# Fitting a minibinder to an acyl carrier protein

The starting design is a helical minibinder of 93 residues that rests its third and fifth helices against an acyl carrier protein from Streptomycetaceae. Nothing here comes from an assay: every structure and every effect on binding is a model's prediction.

Target sequence: MMSGKEVFEQIRDLIVAVKSTTAPVSADDITEDSVFEQPPLAMDSLDFAQFVVGIEETFGLIAYDSDFLRLATVRDAVELVEEFLSQPSARGHFA

Starting binder: PLEEVLERAAPEIPEMFDRNPGNAKAVVFLFARLILREMREGRRNFDPEEQELRIELTIEYFLEFVDEEFDEEDKEFVKEKIEKLRRRVDRLQ

On helix 3, the binder's F29 sits in a hydrophobic patch of the target, flanked by K25 and R33, which pair with acidic residues. Helix 5 covers the target's L46, with the binder's K81 and R88 reaching the target's D44 and D47. Each round mutates the parent, meaning the best design so far, and is compared with it.

## Side contacts of helices 3 and 5

What does K84F do on helix 5, where the lysine only grazes the target's L46? It is expected to hurt. The model cannot place this variant reliably, so the cause is unclear, but a nearby leucine is evidently not enough to justify an aromatic ring.

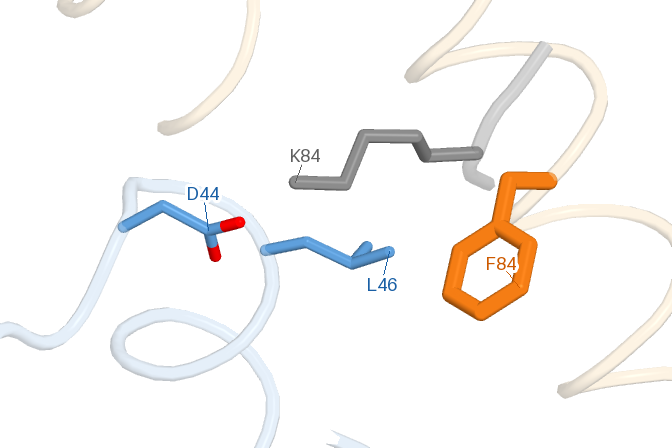
K84F near the target's D44 and L46, with the old side chain gray, the new one orange and target residues blue. Throughout, dashed lines are the polar contacts of just the one model drawn; the description keeps to bonds found in a majority of the models.

Can R33Q replace an arginine that lies against the target's V52, forms salt bridges with E56 and D65, and hydrogen bonds to the A63 backbone? Computed binding goes down sharply, and the docking becomes uncertain. Glutamine is shorter and neutral, so it probably cannot tie those acidic groups together.

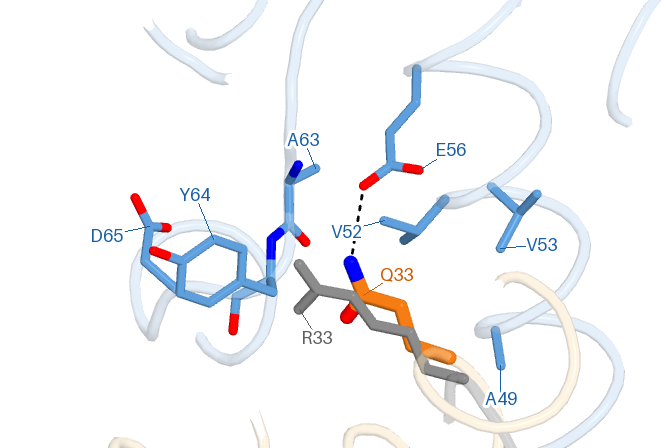
R33Q with the target's V52, E56, A63 and D65.

How does K84Y fare at the position that skims the target's L46? It underperforms badly in silico, with no dependable pose. Both aromatics have now lost ground, suggesting that a rigid ring fits poorly here.

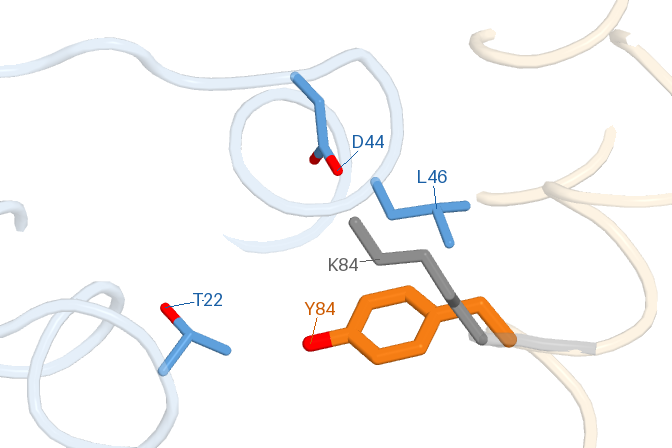
K84Y beside the target's T22, D44 and L46.

What happens with R40S, which shortens a helix 3 residue just brushing the target's V53? The variant is expected to be a much weaker binder, and its placement is unresolved. So slight a contact does not explain this, though losing positive charge near an acidic surface may matter.

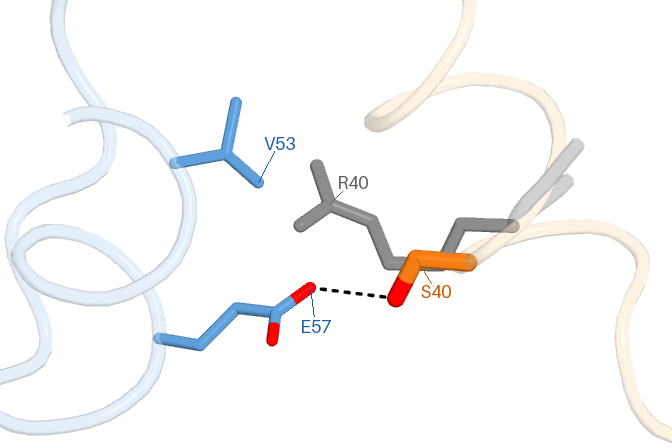
R40S near the target's V53 and E57.

What about R88N, where the arginine leans on the target's L46 and D47, pairs with the D47 carboxylate, and hydrogen bonds to Q50 and the L46 backbone? It is expected to hurt greatly, leaving no trustworthy complex. Short, polar asparagine may be a poor cover for L46, and it tends to destabilize helices.

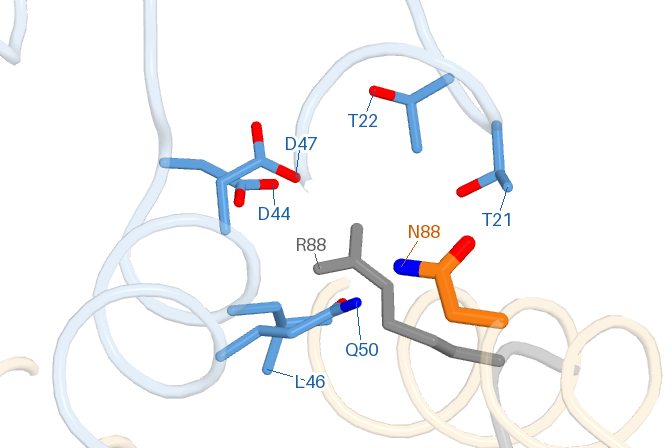
R88N, laid onto the earlier design's pose, with the target's L46, D47 and Q50.

## The hydrophobic patch and the surface around L46

What follows from combining A26S, F29L and A32R? In the parent, A26 lightly touches the target's L69, A32 does the same to L46 and A49, and F29 nestles among F48, A49, V52, F68 and L69. Computed binding drops steeply, and no clear pose emerges. Leucine might underfill the patch or arginine might crowd the interface, but no single mutation can be blamed.

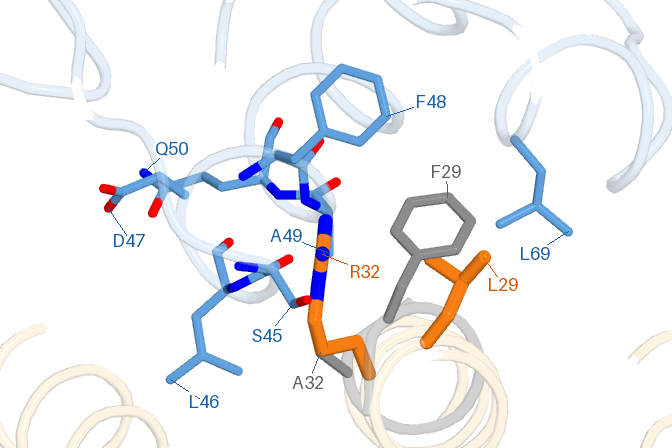
F29L and A32R, laid onto the earlier design's pose, with the target's L46, F48, A49 and L69.

How do K25I, F29Y and L36H work together? K25 pairs with the target's E37 and makes a backbone hydrogen bond to S45, F29 fills the patch, and L36 rests on A49 and Q50. The variant underperforms heavily in silico and cannot be docked with confidence. It removes a charged partner while adding polarity at hydrophobic contacts, and either could be costly.

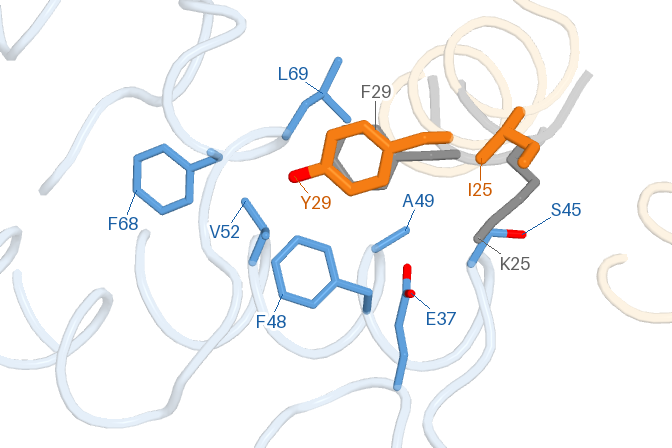
F29Y and K25I with the target's E37, S45, F48, V52 and F68.

What does L85Y do to a leucine that sits directly against the target's L46? The result is expected to be a weaker binder, with an uncertain position on the target. Tyrosine may be too long and rigid for a space that suits leucine.

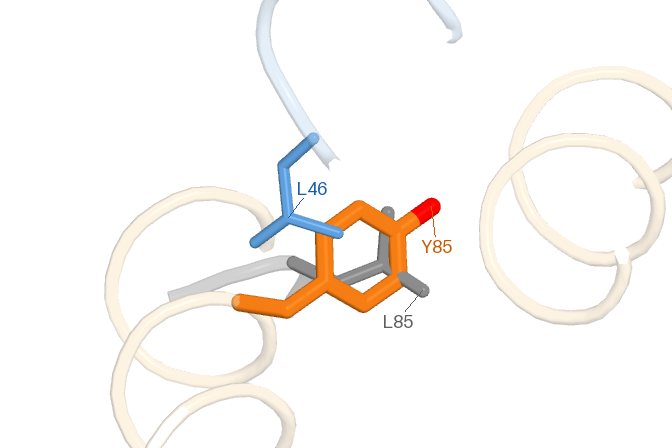
L85Y next to the target's L46.

Can R33N stand in for the arginine linking the target's E56, D65 and A63 backbone? Computed binding goes far down, again without a reliable pose. Both neutral amides fare poorly, which points to a need for arginine's reach, its charge or both.

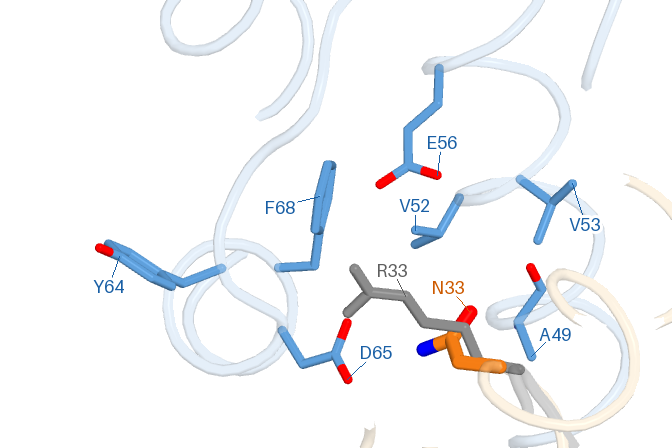
R33N with the target's V52, E56 and D65.

What comes of V28R, at a helix 3 valine in faint contact with the target's S45 and L46? It is expected to hurt severely, and the model settles on no arrangement. A light contact need not mean spare room, and a long charged side chain may be hard to accommodate here.

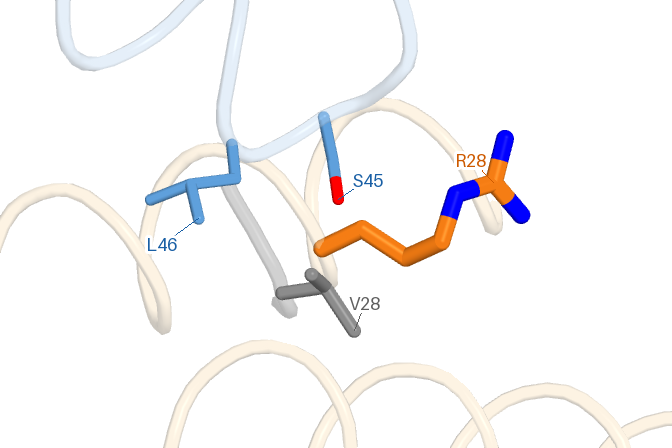
V28R beside the target's S45 and L46.

How does F29W, on its own, affect the ring seated among the target's F48, A49, V52, F68 and L69? It underperforms in silico by a wide margin. With no credible pose to inspect, the likeliest reading is that tryptophan is too large for the patch.

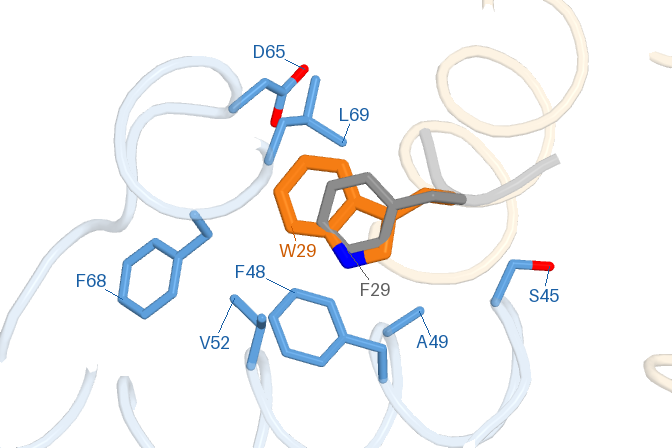
F29W among the target's F48, A49, V52, F68 and L69.

## Helix 5 and the outer turns of helix 3

What does the charge reversal K84E do where lysine grazes the target's L46? Computed binding goes up sharply, and this variant becomes the parent. E84 and K81 both now lie against L46, while R88 loses its hydrogen bond to that residue's backbone.

The target's D44 is nearby and also negative, so simple charge pairing with the target does not explain the gain. Glutamate may instead steady helix 5 between the binder's K81 and R88, while its flexible stem meets L46 in a way the aromatic rings perhaps could not.

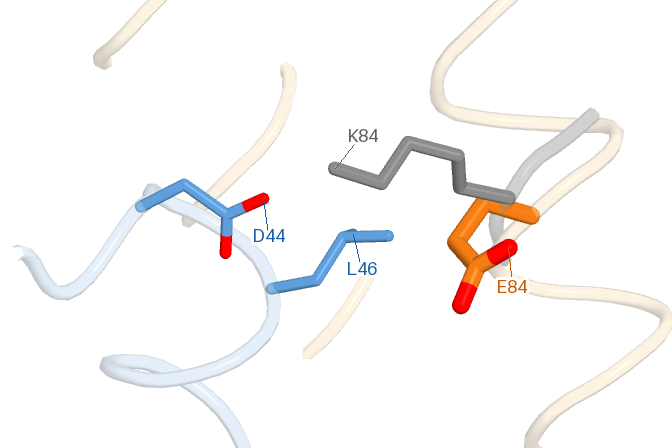
K84E with the target's D44 and L46.

What is the effect of L92K near the end of helix 5, where leucine hardly reaches the target's Q50? The variant is expected to be a far weaker binder and has no convincing pose. That marginal contact offers no explanation, although the leucine might support the binder's own fold.

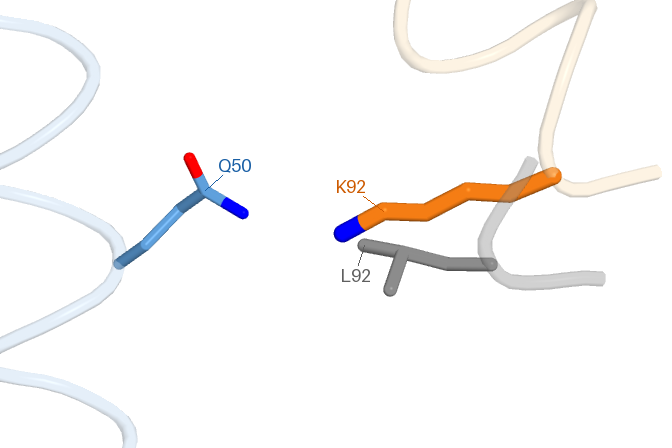
L92K near the target's Q50.

What happens when L30A, L36F and T58S arrive together? L30 rests on the target's D65, L36 covers A49, Q50 and V53, and T58 on helix 4 has no lasting target contact. The combination outperforms the parent in silico and is carried forward.

F36 covers the same residues, A30 only brushes D65, and S58 stays out of the interface. Relative to the parent, F29 gains contact with the target's D65 and F68, R33 gains a salt bridge to E56, and R37 loses a hydrogen bond to the A63 backbone. A broader ring at 36 or less bulk beside D65 could improve the fit, but their contributions cannot be separated.

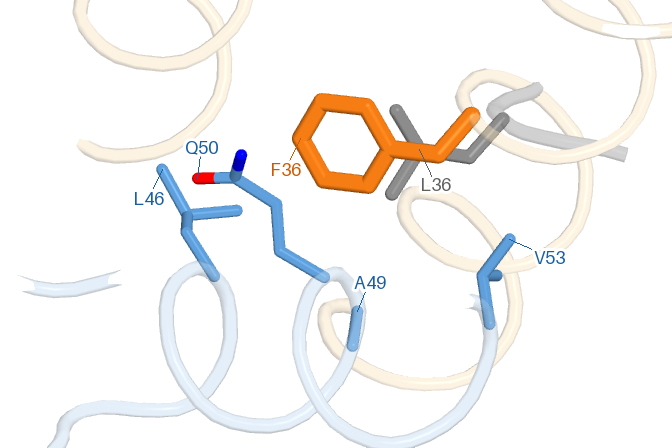
L36F with the target's A49, Q50 and V53.

## The loop before helix 3 and the interface margins

What does N20F do in a binder loop whose asparagine just reaches the target's L69? It is expected to help, and it joins the parent. The new ring lies across the target's D65 and L69, probably extending the hydrophobic contact centered on F29.

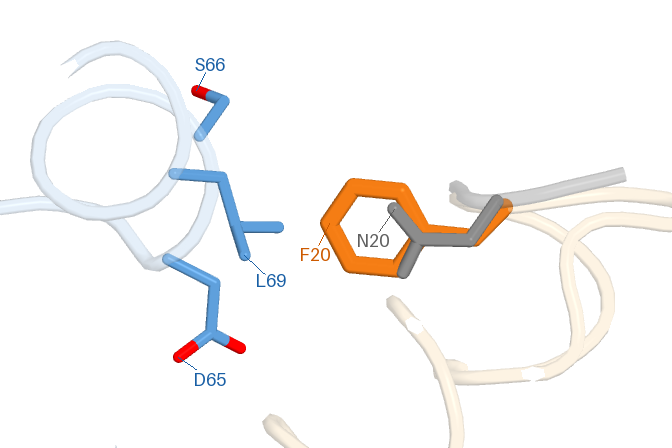
N20F with the target's D65, S66 and L69.

Does E80G matter, at a helix 5 position with no persistent target contact? Computed binding is essentially unchanged, so the parent stays. Glycine makes no contact either, and any cost to the helix does not show.

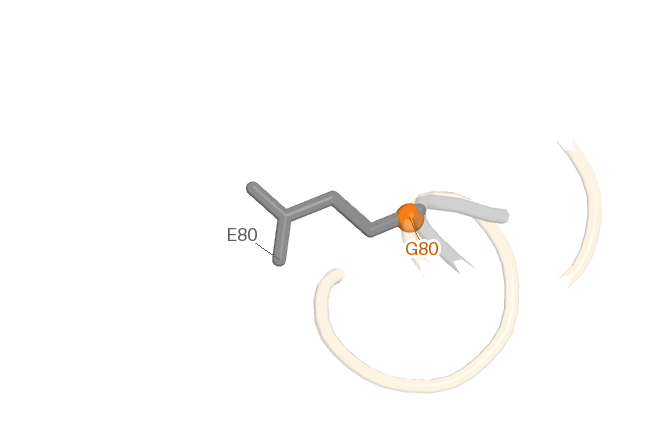
E80G, with no target residue close enough to be drawn.

How about A32G, which removes a methyl group skimming the target's L46 and A49? It performs about as well as the parent in silico and is not kept. Glycine remains in light contact, while V28 and K81 settle against the target's L46 and R88 pairs with D44. The methyl group seems dispensable.

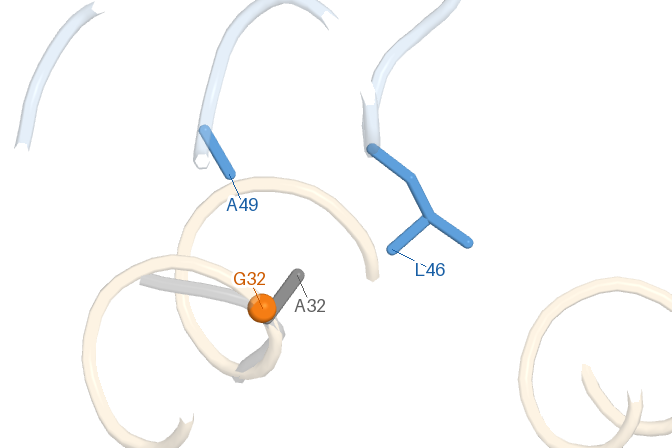
A32G beside the target's L46 and A49.

What does R88I change, given that the arginine now covers the target's L46, pairs with D47 and hydrogen bonds to Q50? It is expected to make little difference, and the parent is retained. Isoleucine keeps only the L46 contact, while R40 picks up the target's V53 and a salt bridge to E57. Nonpolar cover for L46 may be what asparagine lacked, though that mutation was made in an earlier parent.

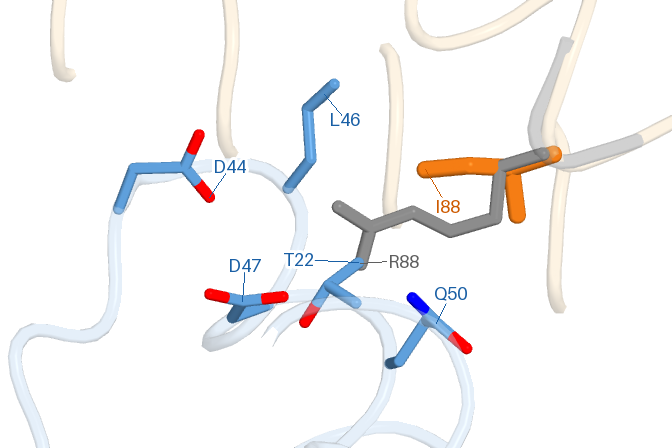
R88I with the target's L46, D47 and Q50.

What follows from A32Q, which lengthens the alanine facing the target's L46 and A49? Computed binding goes down a long way. Glutamine hydrogen bonds to the target's S45 and touches L46, F36 also reaches L46, and R88 pairs with D44. However, K25 loses its bonds to E37 and S45, and V28 loses contact with S45. Since glycine is tolerated, the extra bulk probably levers this end of helix 3 away.

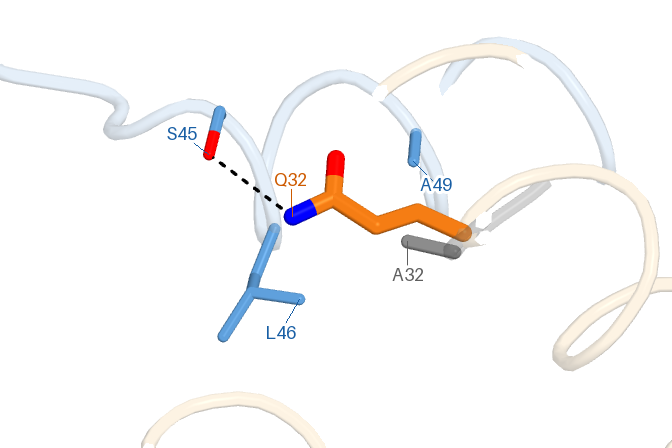
A32Q with the target's S45, L46 and A49.

## The assembled interface

The best design carries N20F, L30A, L36F, T58S and K84E. It has a confidently modelled interface and is expected to be a much stronger binder than the starting design.

Final binder: PLEEVLERAAPEIPEMFDRFPGNAKAVVFAFARLIFREMREGRRNFDPEEQELRIELSIEYFLEFVDEEFDEEDKEFVKEKIEELRRRVDRLQ

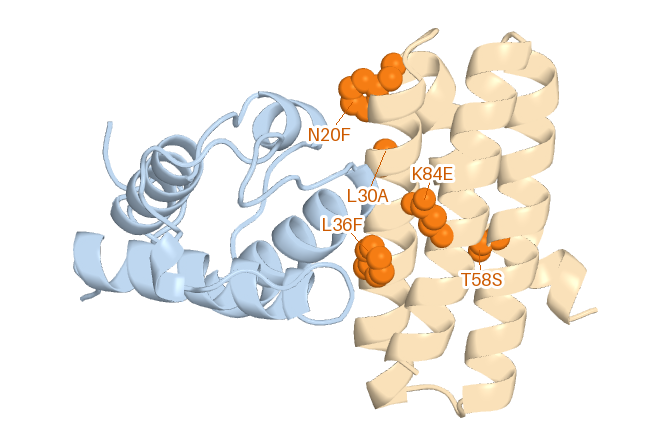
The final complex, with the target pale blue, the binder pale orange and side chains that differ from the start as orange spheres.

The predictions favor a hydrophobic center bordered by positive charges. Phenylalanine at binder position 29 fills the patch around the target's F48, V52 and F68, and another at 20 extends coverage over L69. A third at 36 lies on A49, Q50 and V53, although it was only tried alongside other mutations. Around them, the binder's R19, K25, R33, R37 and K81 meet the target's acidic groups, with arginine strongly preferred over neutral amides at 33.

Around the target's L46, the predictions favor glutamate at binder position 84, leucine at 85, either arginine or isoleucine at 88, and a very small residue at 32. They argue against aromatic rings at 84 and 85, tryptophan at 29, arginine at 28 and asparagine at 88. They also favor keeping R40 and L92, whose replacement costs far more than their light contacts suggest.